# Editing an antibody against the RNA-binding protein KhpA

A binder at this site on KhpA faces a mixed chemical problem. Exposed strands set greasy side chains beside acidic ones, while the neighbouring helices carry lysine and arginine. The binder has to cover the nonpolar patches without stranding the charges between them.

The bacterial target, possibly one domain of the protein: MPRSSDLKGLLEFVVKSLVEEPEKVSMNLAEQEKGLVFELRVSEKDRGRIIGKQGKTIKAIRRVLSAAGSGSGKRIFLELVE

The starting antibody Fv: VH: QVQLVQSGAEVKKPGSSVKVSCKASGGSINIQAVSWVRQAPGQGLEWMGWIVPLMEQSNYAQKFQGRVIITADESSNTAYMELNSLKSEDTAVYYCAKAGDLGGDYVSFFGDGAWPIWGQGTMVTVSS VL: DIVLTQTPLSLPVSLGDQASISCRSSQSLVLFNGNTYLHWYLQKPGQSPKLLIYKVSNRASGVPDRFSGSGSGTDFTLKISRVEAEDLGVYFCSQFNYVQPITFGAGTKLELK

In silico complex, binder last:
């Protein structure tokens, strides 16, 4: 079973591959009884890159996280924060 | 300025379904959460669920799980709420409400769960 | 579910009075990120709700500075320093937690004596 720390590392790796300023990428992860909440921070210039055309990129990111965490029994919530 | 315009009032029989539309203008429906809230006559506000269309992620209040379906269509810039197996207790005004810009061009998927933008409401009456 | 208890349920006032409305939560609303997503809405008769205050104390765009919000943890207050006729209606608090259902208080009706 993947741990939440493994999912955080996966998200960091994927996001840092997509952005111009990987050094400004950070995230917080909270594990709650029925949910995993990821707060992703990227530079202002990279927000559009993370979302992608018609949301295709952020949708793909969430789908990868959900698939990787499917054994946890918890729902994945992803927020892009300031 | 984003505006939300909802479909018109409906009168329904018990056991039937209703699908209320919520069309956005002046901005995209896709990026931020759209919630559905109902208010029975003389009563308070009751959250039914939300969708973040961009991420294809929805969440429903347990009371409505299995009866409510919340969807969005990017091409028509419209969110929908379908409530099945209607009962007389479902008589209410149904509102759509949207997260939005609270003080700038910031893009947040959930908007801190605050809704500056509301549709005008749709009265659904369930009677035999 | 997180229960929000508003008091009073009815608040009769004269114009120019100070008004104070309480919202108490069944559990702490401080999230893992340090934020508290406690919001206030006003619903005037025949209208949709209107956002007044978000995240405890931030006024929404166009909301007069006579409205202020405060509180922390489980106890929150909305104050109106000088009630005007346009302030009459029903006030609702609400809370957001990514995981748990969004909930509202039962409402406080601000009305003329």
């Amino acid at each position: 079973m993947p741990r939440s720390s493994d999912l955080k590392g996966l998200l960091e790796f994927v996001v840092k591959s997509l952005v111009e300023e990987p050094e400004k990428v950070s995230m917080n992860l909270a594990e709650q009884e029925k949910g995993l909440v990821f707060e992703l921070r990227v530079s202002e210039k990279d927000r559009g890159r993370i979302i992608g055309k018609q949301g295709k990129t952020i949708k793909a990111i969430r789908r990868v996280l959900s698939a990787a965490g499917s054994g946890s029994g918890k729902r994945i919530f992803l927020e892009l924060v300031e | 300025q984003v505006q939300l315009v909802q479909s018109g009032a409906e009168v329904k029989k018990p056991g039937s379904s209703v699908k209320v539309s919520c069309k956005a203008s002046g901005g995209s429906i896709n990026i931020q959460a759209v919630s559905w809230v109902r208010q029975a006559p003389g009563q308070g506000l009751e959250w039914m669920g939300w969708i973040v269309p961009l991420m294809e992620q929805s969440n429903y209040a347990q009371k409505f799980q299995g009866r409510v379906i919340i969807t969005a269509d990017e091409s028509s810039n419209t969110a929908y709420m379908e409530l099945n197996s209607l009962k007389s207790e479902d008589t209410a005004v149904y509102y759509c409400a949207k997260a939005g810009d609270l003080g700038g061009d910031y893009v947040s998927f959930f908007g801190d769960g605050a809704w500056p933008i509301w549709g005008q409401g749709t009265m659904v009456t369930v009677s035999s | 579910d997180i229960v929000l208890t508003q008091t009073p349920l009815s608040l009769p006032v004269s114009l120019g009075d100070q008004a104070s409305i309480s919202c108490r939560s069944s559990q702490s609303l401080v999230l893992f990120n340090g934020n508290t997503y406690l919001h206030w809405y006003l619903q005037k008769p025949g209208q949709s709700p209107k956002l007044l205050i978000y995240k405890v104390s931030n006024r929404a765009s166009g909301v007069p500075d006579r409205f202020s919000g405060s509180g922390s943890g489980t106890d929150f207050t909305l104050k109106i320093s000088r009630v005007e006729a346009e302030d009459l209606g029903v006030y609702f608090c609400s809370q957001f937690n990514y995981v748990q259902p969004i909930t509202f208080g039962a409402g406080t009706k601000l009305e003329l004596k």

Structures and outcomes here are computed, with each edit judged from a predicted interface and nothing measured. H: and L: mark the binder's heavy and light chains, and unprefixed residues belong to the target. Numbering is sequential along each chain. Every round edits the current lead and is compared with it.

## Round 1: H:M55V and L:V99S

What happens when two nonpolar side chains shrink? Predicted binding is sharply reduced, and the starting design stays.

In the current lead, H:M55 of CDR-H2 lies against I58, R62 and L78, while L:V99 of CDR-L3 touches Q32, K34, G35 and F77. The variant has no reliable pose. Valine has less reach than methionine and serine is polar, so either could weaken the packing.

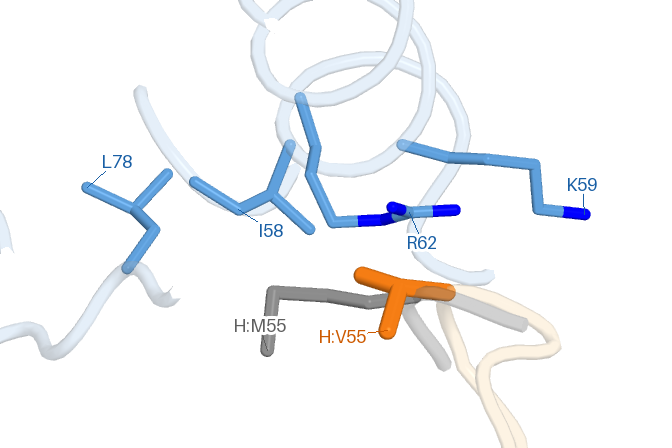
H:M55V on the earlier pose near I58, R62 and L78, with the old side chain gray, the new one orange and target residues blue. Dashes in these pictures mark polar contacts in a single prediction; a bond that most other predictions lack is treated as absent in the text.

## Round 2: H:L54W and H:F109L

Can one side chain grow while another shrinks? The pair is predicted to be strongly deleterious and is dropped.

H:L54 rests on G55 and I58, and H:F109 of CDR-H3 covers I58, E79 and L80. No dependable complex emerges after the edits. Tryptophan may crowd the first site, or leucine may underfill the second.

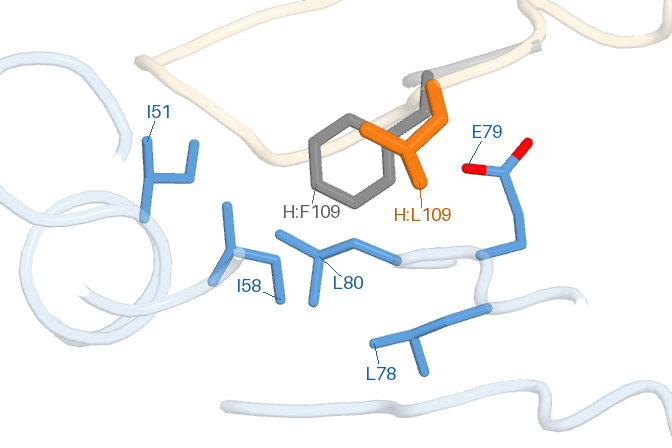
H:F109L laid onto the earlier pose, near I58, E79 and L80.

## Round 3: H:L54Q and L:Y98W

How do an amide and a larger ring fare? Predicted affinity decreases steeply, so neither is kept.

Glutamine puts a polar group where H:L54 meets G55 and I58. Tryptophan replaces a CDR-L3 tyrosine lying across V37, F77 and E79. With the variant's placement uncertain, the blame cannot be divided.

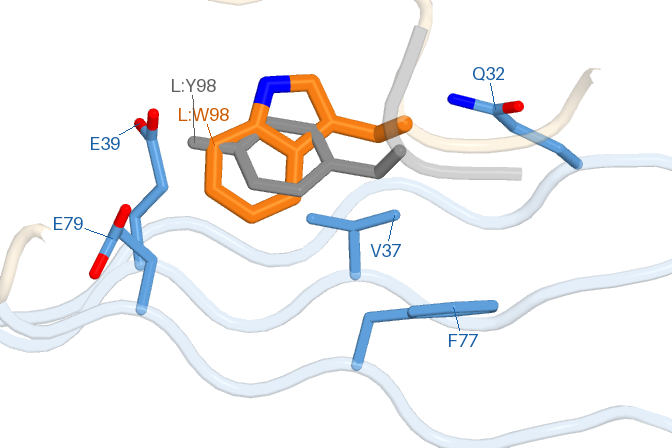
L:Y98W laid onto the earlier pose, near V37, F77 and E79.

## Round 4: H:E56Q and H:Y106W

What if a charge is removed and a ring enlarged? This is predicted to be very harmful, and the current lead stands.

H:E56 forms salt bridges with K59 and R63, which neutral glutamine cannot reproduce. H:Y106 sits against V81 and E82. The lost charge is a plausible cause, but there is no trustworthy pose, and tryptophan may contribute.

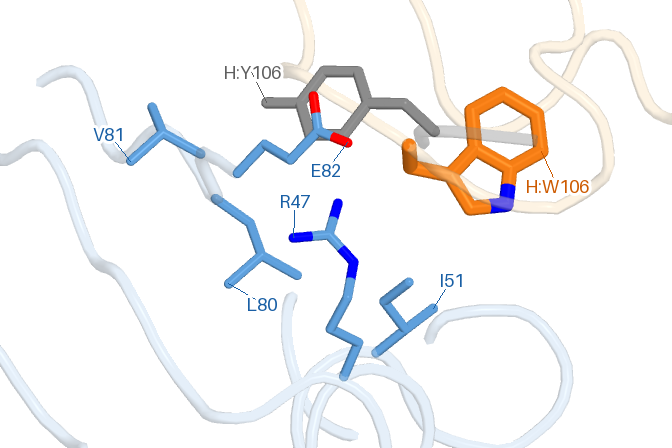
H:Y106W with R47, L80, V81 and E82.

## Round 5: L:F32N and L:N33R

What does a more polar CDR-L1 do? Predicted binding is improved, and both edits enter the current lead.

L:F32 covers A30, V37 and E39; asparagine keeps A30 and hydrogen-bonds to E39. At L:33, a hydrogen bond to E39 becomes a salt bridge, and the arginine also touches N28. Charge pairing probably helps, though neither edit is tested alone. Elsewhere, L:Y98 gains a hydrogen bond to E79.

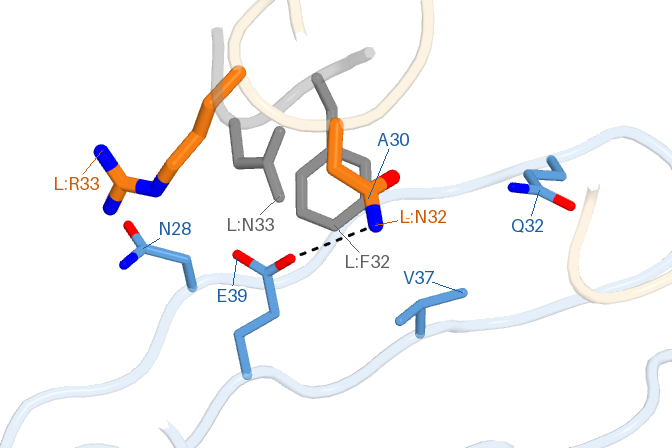
L:F32N and L:N33R with N28, A30, V37 and E39.

## Round 6: L:N97D and L:Y98W

Does CDR-L3 accept an acid beside a tryptophan? The combination is predicted to diminish binding and is set aside.

L:97 only grazes Q32 before and after. Tryptophan still covers V37 and F77 but loses the tyrosine's packing and hydrogen bond with E79. This suggests that tyrosine suits a spot where a greasy patch borders an acid.

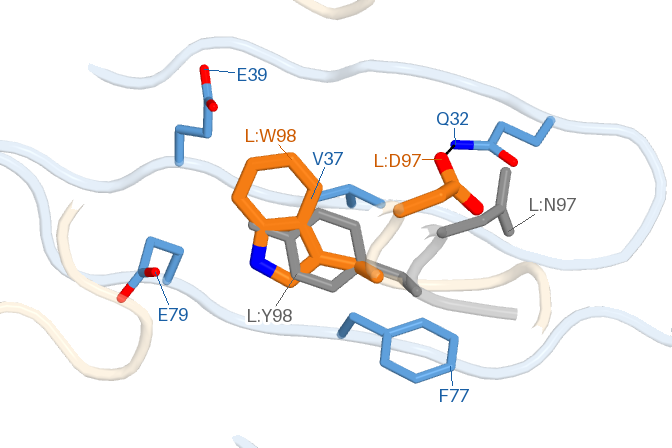
L:Y98W and L:N97D with Q32, V37, F77 and E79.

## Round 7: L:L31I and L:N97D

What about the same aspartate with a leucine isomer? The pair is predicted to be neutral, and the current lead is retained.

Both original residues merely brush Q32. The aspartate still does, while isoleucine makes no lasting contact, so little is at stake. The apparent tolerance of L:N97D points to L:Y98W as the likelier problem in round 6.

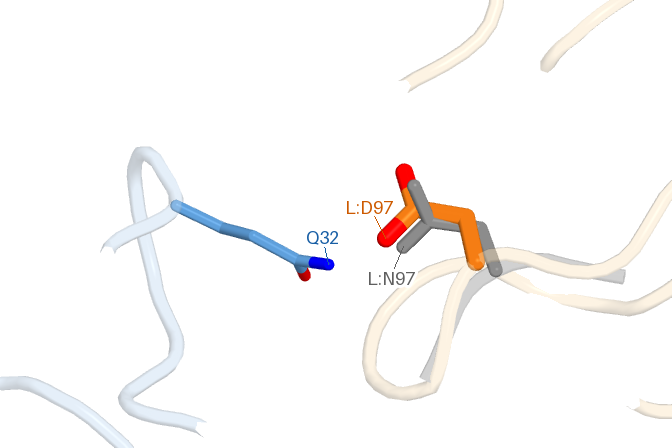
L:N97D beside Q32.

## Round 8: H:E56Q and H:Q57M

Can CDR-H2 become less polar? Predicted binding falls a long way, and the edits are discarded.

H:E56Q again removes the charge facing K59 and R63. H:Q57 touches R62 and F77 and hydrogen-bonds to the I76 backbone, a bond methionine's side chain is ill suited to make. No credible pose results. Both H:E56Q variants fare badly, which implicates the acid without isolating it.

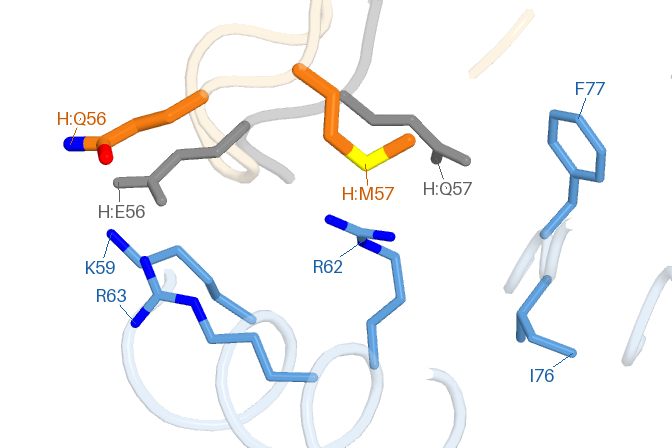
H:Q57M and H:E56Q laid onto the earlier pose, near K59, R62, R63, I76 and F77.

## Round 9: H:L54I and H:Y106K

What do an isoleucine and a lysine bring? They are predicted to boost binding, and both are carried forward.

H:54 shifts from G55 and I58 to Q54 and G55. At H:106, tyrosine's contact with V81 gives way to a salt bridge with E44 and packing on E82. Lysine plausibly suits these acidic surroundings, although isoleucine may share the credit. L:N97 also gains a hydrogen bond to Q32, while L:Y98 loses its bond to E79.

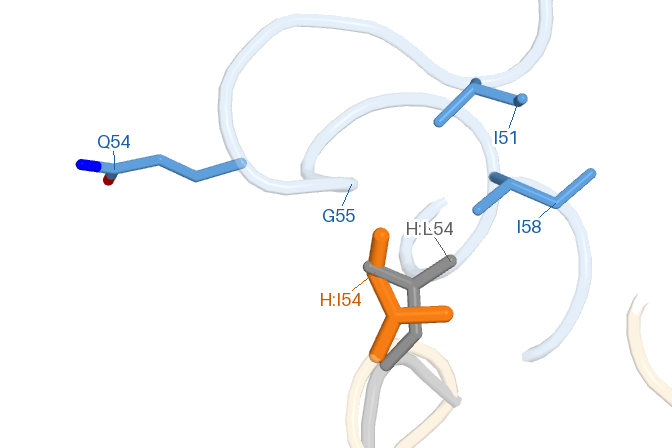
H:L54I with Q54, G55 and I58.

## Round 10: H:S108H and L:N32S

What if one serine is replaced and another introduced? Predicted affinity decreases, so the current lead remains.

H:S108 only skims R47, E79 and L80, whereas histidine presses against E79 and V81. Meanwhile, L:32 goes from packing on A30 to hardly reaching L29 and A30. The loosened CDR-L1 contact may be costly, or histidine may fit poorly despite touching more.

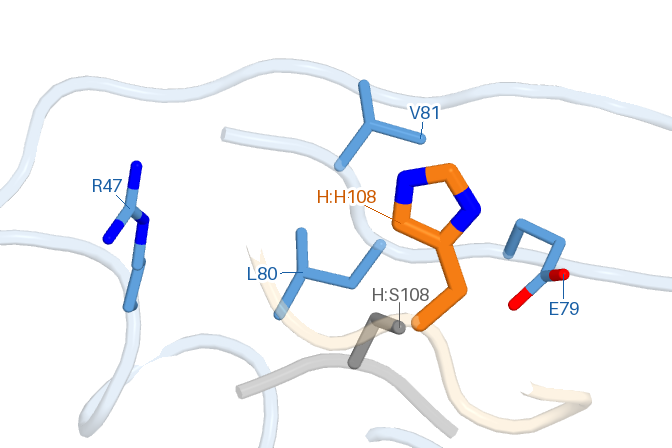
H:S108H with R47, E79, L80 and V81.

## Round 11: H:F110Y and L:N32A

How does an added hydroxyl combine with a shortened side chain? The result is predicted to be highly deleterious and is not adopted.

H:F110 lies against E79 and bonds to it through the backbone, while L:N32 touches A30. The variant cannot be placed with confidence. The hydroxyl may lack room, or alanine, like serine, may be too short.

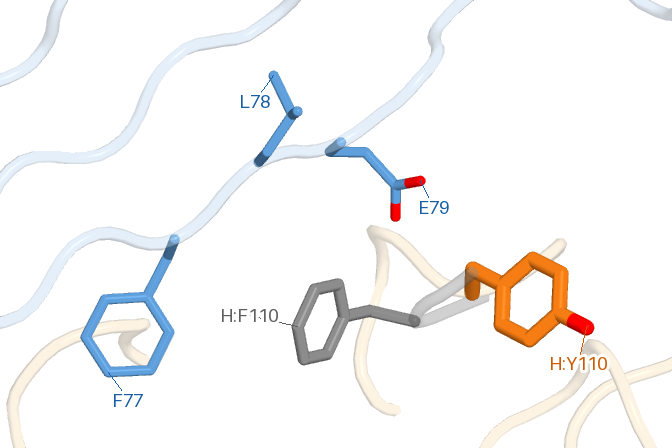
H:F110Y laid onto the earlier pose, near F77, L78 and E79.

## Round 12: L:L31F and L:N32L

What does a greasier CDR-L1 do? Predicted affinity increases, and this becomes the current lead.

L:31 formerly just brushed Q32, but phenylalanine reaches A30 and V37. Leucine at L:32 extends the contact from A30 alone to N28, L29, A30 and E39. Together they probably shield more of the strand surface from water, and F-ring contact with V37, given up in round 5, returns from a neighbouring position.

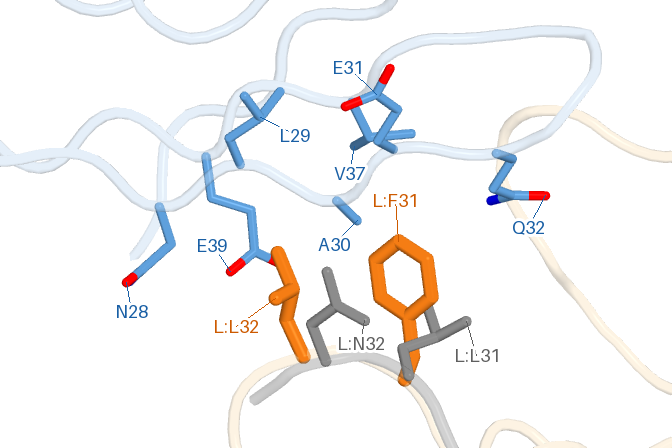
L:N32L and L:L31F with N28, L29, A30, V37 and E39.

## Round 13: L:N97F

Does phenylalanine suit CDR-L3 here? This single edit is predicted to be harmful and is left out.

The asparagine's hydrogen bond to Q32 is replaced by one through the backbone, and the ring finds no packing partner. A small polar side chain seems to fit better, consistent with the earlier tolerance of aspartate.

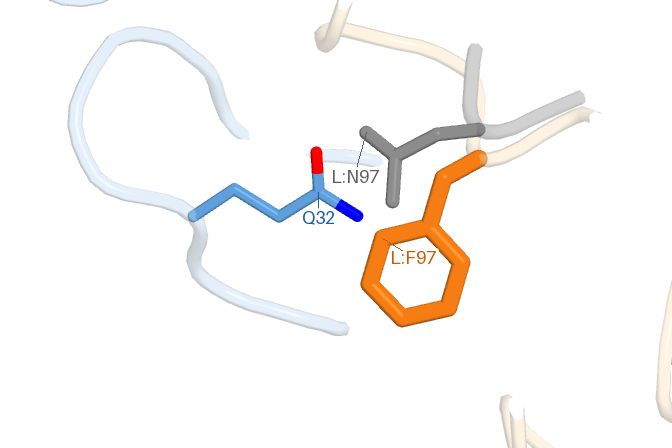
L:N97F beside Q32.

## Round 14: H:S58E and H:F109Y

Is there room for another acid and another hydroxyl? Predicted binding is greatly reduced, and neither edit survives.

H:58 keeps its backbone hydrogen bond to R75, but glutamate adds no salt bridge. Tyrosine at H:109 retains I58, E79 and L80 while losing L78, and H:I54 loses I51. These modest changes do not explain so large a drop.

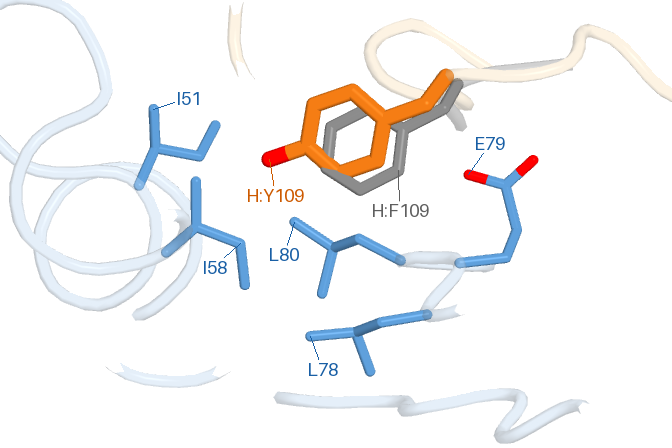
H:F109Y with I58, L78, E79 and L80.

## Round 15: H:I54L and L:L32Y

What follows from restoring one leucine and replacing another? The pair is predicted to diminish binding, leaving the current lead in place.

H:54 trades I51 and Q54 for I58, keeping G55. Tyrosine at L:32 covers N28, L29 and A30 but loses E39, and neighbouring L:R33 loses its salt bridge to that acid. The ring may disturb the charge pair, though the heavy-chain reversal could also matter.

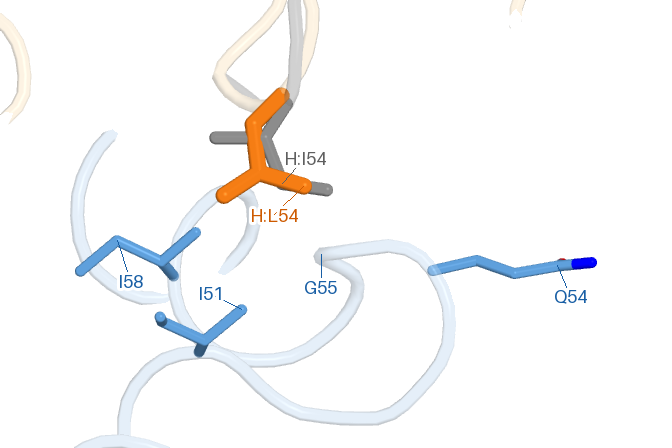
H:I54L with I51, Q54, G55 and I58.

## Round 16: H:M55L and L:L32N

Can leucine replace methionine while asparagine returns? Predicted affinity decreases, and both edits are dropped.

Leucine at H:55 preserves the packing on I58 and R62 and the backbone bond to R62. Asparagine at L:32 retreats to A30 alone, and the salt bridge from L:R33 to E39 disappears again. The contacts therefore point toward the light-chain edit, without proving it.

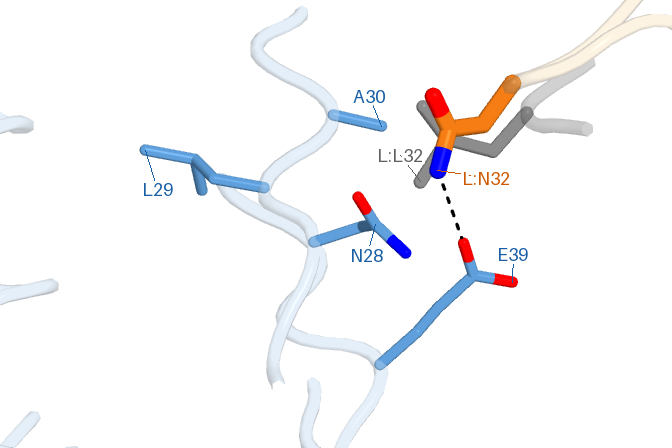
L:L32N with N28, L29, A30 and E39.

## Round 17: L:F31Y and L:N97Y

What do two light-chain tyrosines do? They are predicted to be severely deleterious and are not kept.

The antibody adopts a different pose. L:31 leaves A30 and V37 to touch F13 and hydrogen-bond to S17, while L:97 loses Q32 and finds no stable partner. The new contacts probably reflect displacement from the original site, which either edit could cause.

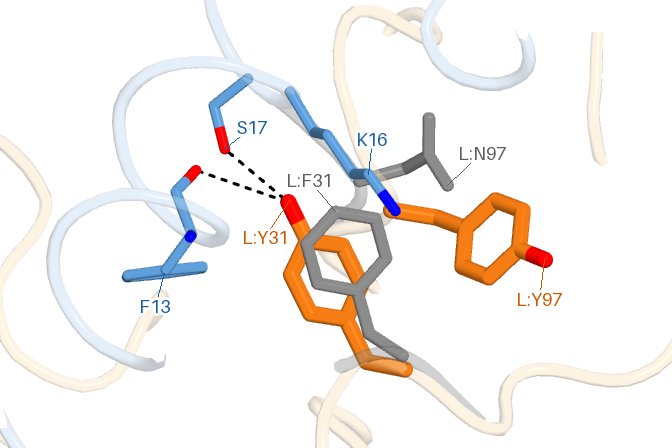
L:F31Y and L:N97Y near F13, K16 and S17, with the old binder laid onto the new pose.

## Round 18: H:V107T

What if a methyl group becomes a hydroxyl? The edit is predicted to be beneficial and joins the current lead.

Valine rests on R47, whereas the similarly shaped threonine packs against E79 and hydrogen-bonds to it. H:K106 gains a salt bridge and a backbone-to-backbone bond with E82. The gain belongs to this lone edit, probably through a resettled CDR-H3. It comes even though H:D101 nears the like-charged E82, H:F109 leaves I58, and H:F110 stops packing on E79.

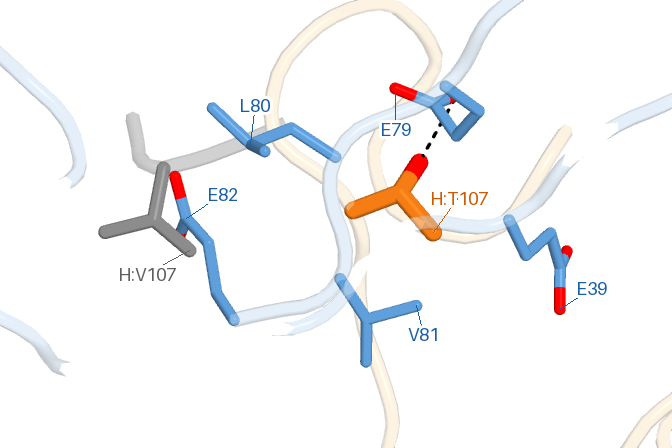
H:V107T near E79, L80, V81 and E82, with the old binder laid onto the new pose.

## The resulting design

The round 18 design is the best overall, with a confidently modelled interface and predicted binding far better than the start. It carries H:L54I, H:Y106K, H:V107T, L:L31F, L:F32L and L:N33R.

Its sequence: VH: QVQLVQSGAEVKKPGSSVKVSCKASGGSINIQAVSWVRQAPGQGLEWMGWIVPIMEQSNYAQKFQGRVIITADESSNTAYMELNSLKSEDTAVYYCAKAGDLGGDKTSFFGDGAWPIWGQGTMVTVSS VL: DIVLTQTPLSLPVSLGDQASISCRSSQSLVFLRGNTYLHWYLQKPGQSPKLLIYKVSNRASGVPDRFSGSGSGTDFTLKISRVEAEDLGVYFCSQFNYVQPITFGAGTKLELK

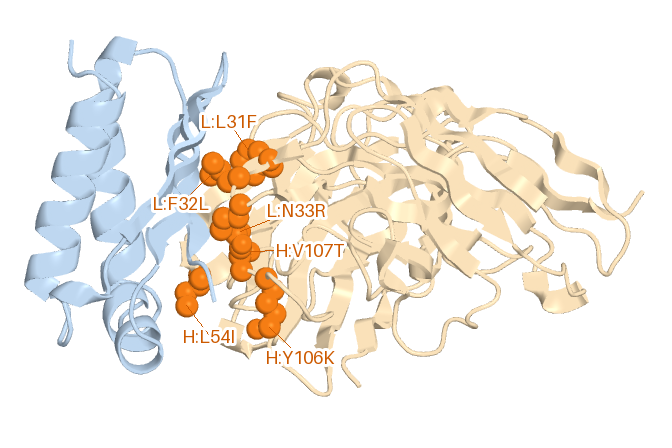
The whole final complex, with the target pale blue, the binder pale orange and side chains that differ from the start as orange spheres.

## What this target wants from a binder

The predictions favor charges matched to their surroundings: arginine at L:33 for E39, lysine at H:106 for E82, and glutamate at H:56 for K59. Around E79 they favor hydrogen-bonding side chains, namely threonine at H:107 and tyrosine at L:98, supported by backbone bonds from H:S108, H:F109 and H:F110. A small polar residue at L:97 suits Q32.

Between these polar anchors, they favor well-fitted nonpolar cover. L:F31 and L:L32 span the strand surface around A30, H:I54 lies on Q54 and G55, H:M55 meets I58 and L78, and H:W50 and L:V99 cover F77. H:Q57, H:S58 and H:N59 add hydrogen bonds to I76 and R75.

The modelled results argue against an aromatic ring at L:97, tryptophan at L:98, neutralizing H:56, very short side chains at L:32, and replacing the interface phenylalanines with tyrosine. Most of these preferences come from paired edits, so the firmest are the two tested alone: threonine over valine at H:107, and asparagine over phenylalanine at L:97.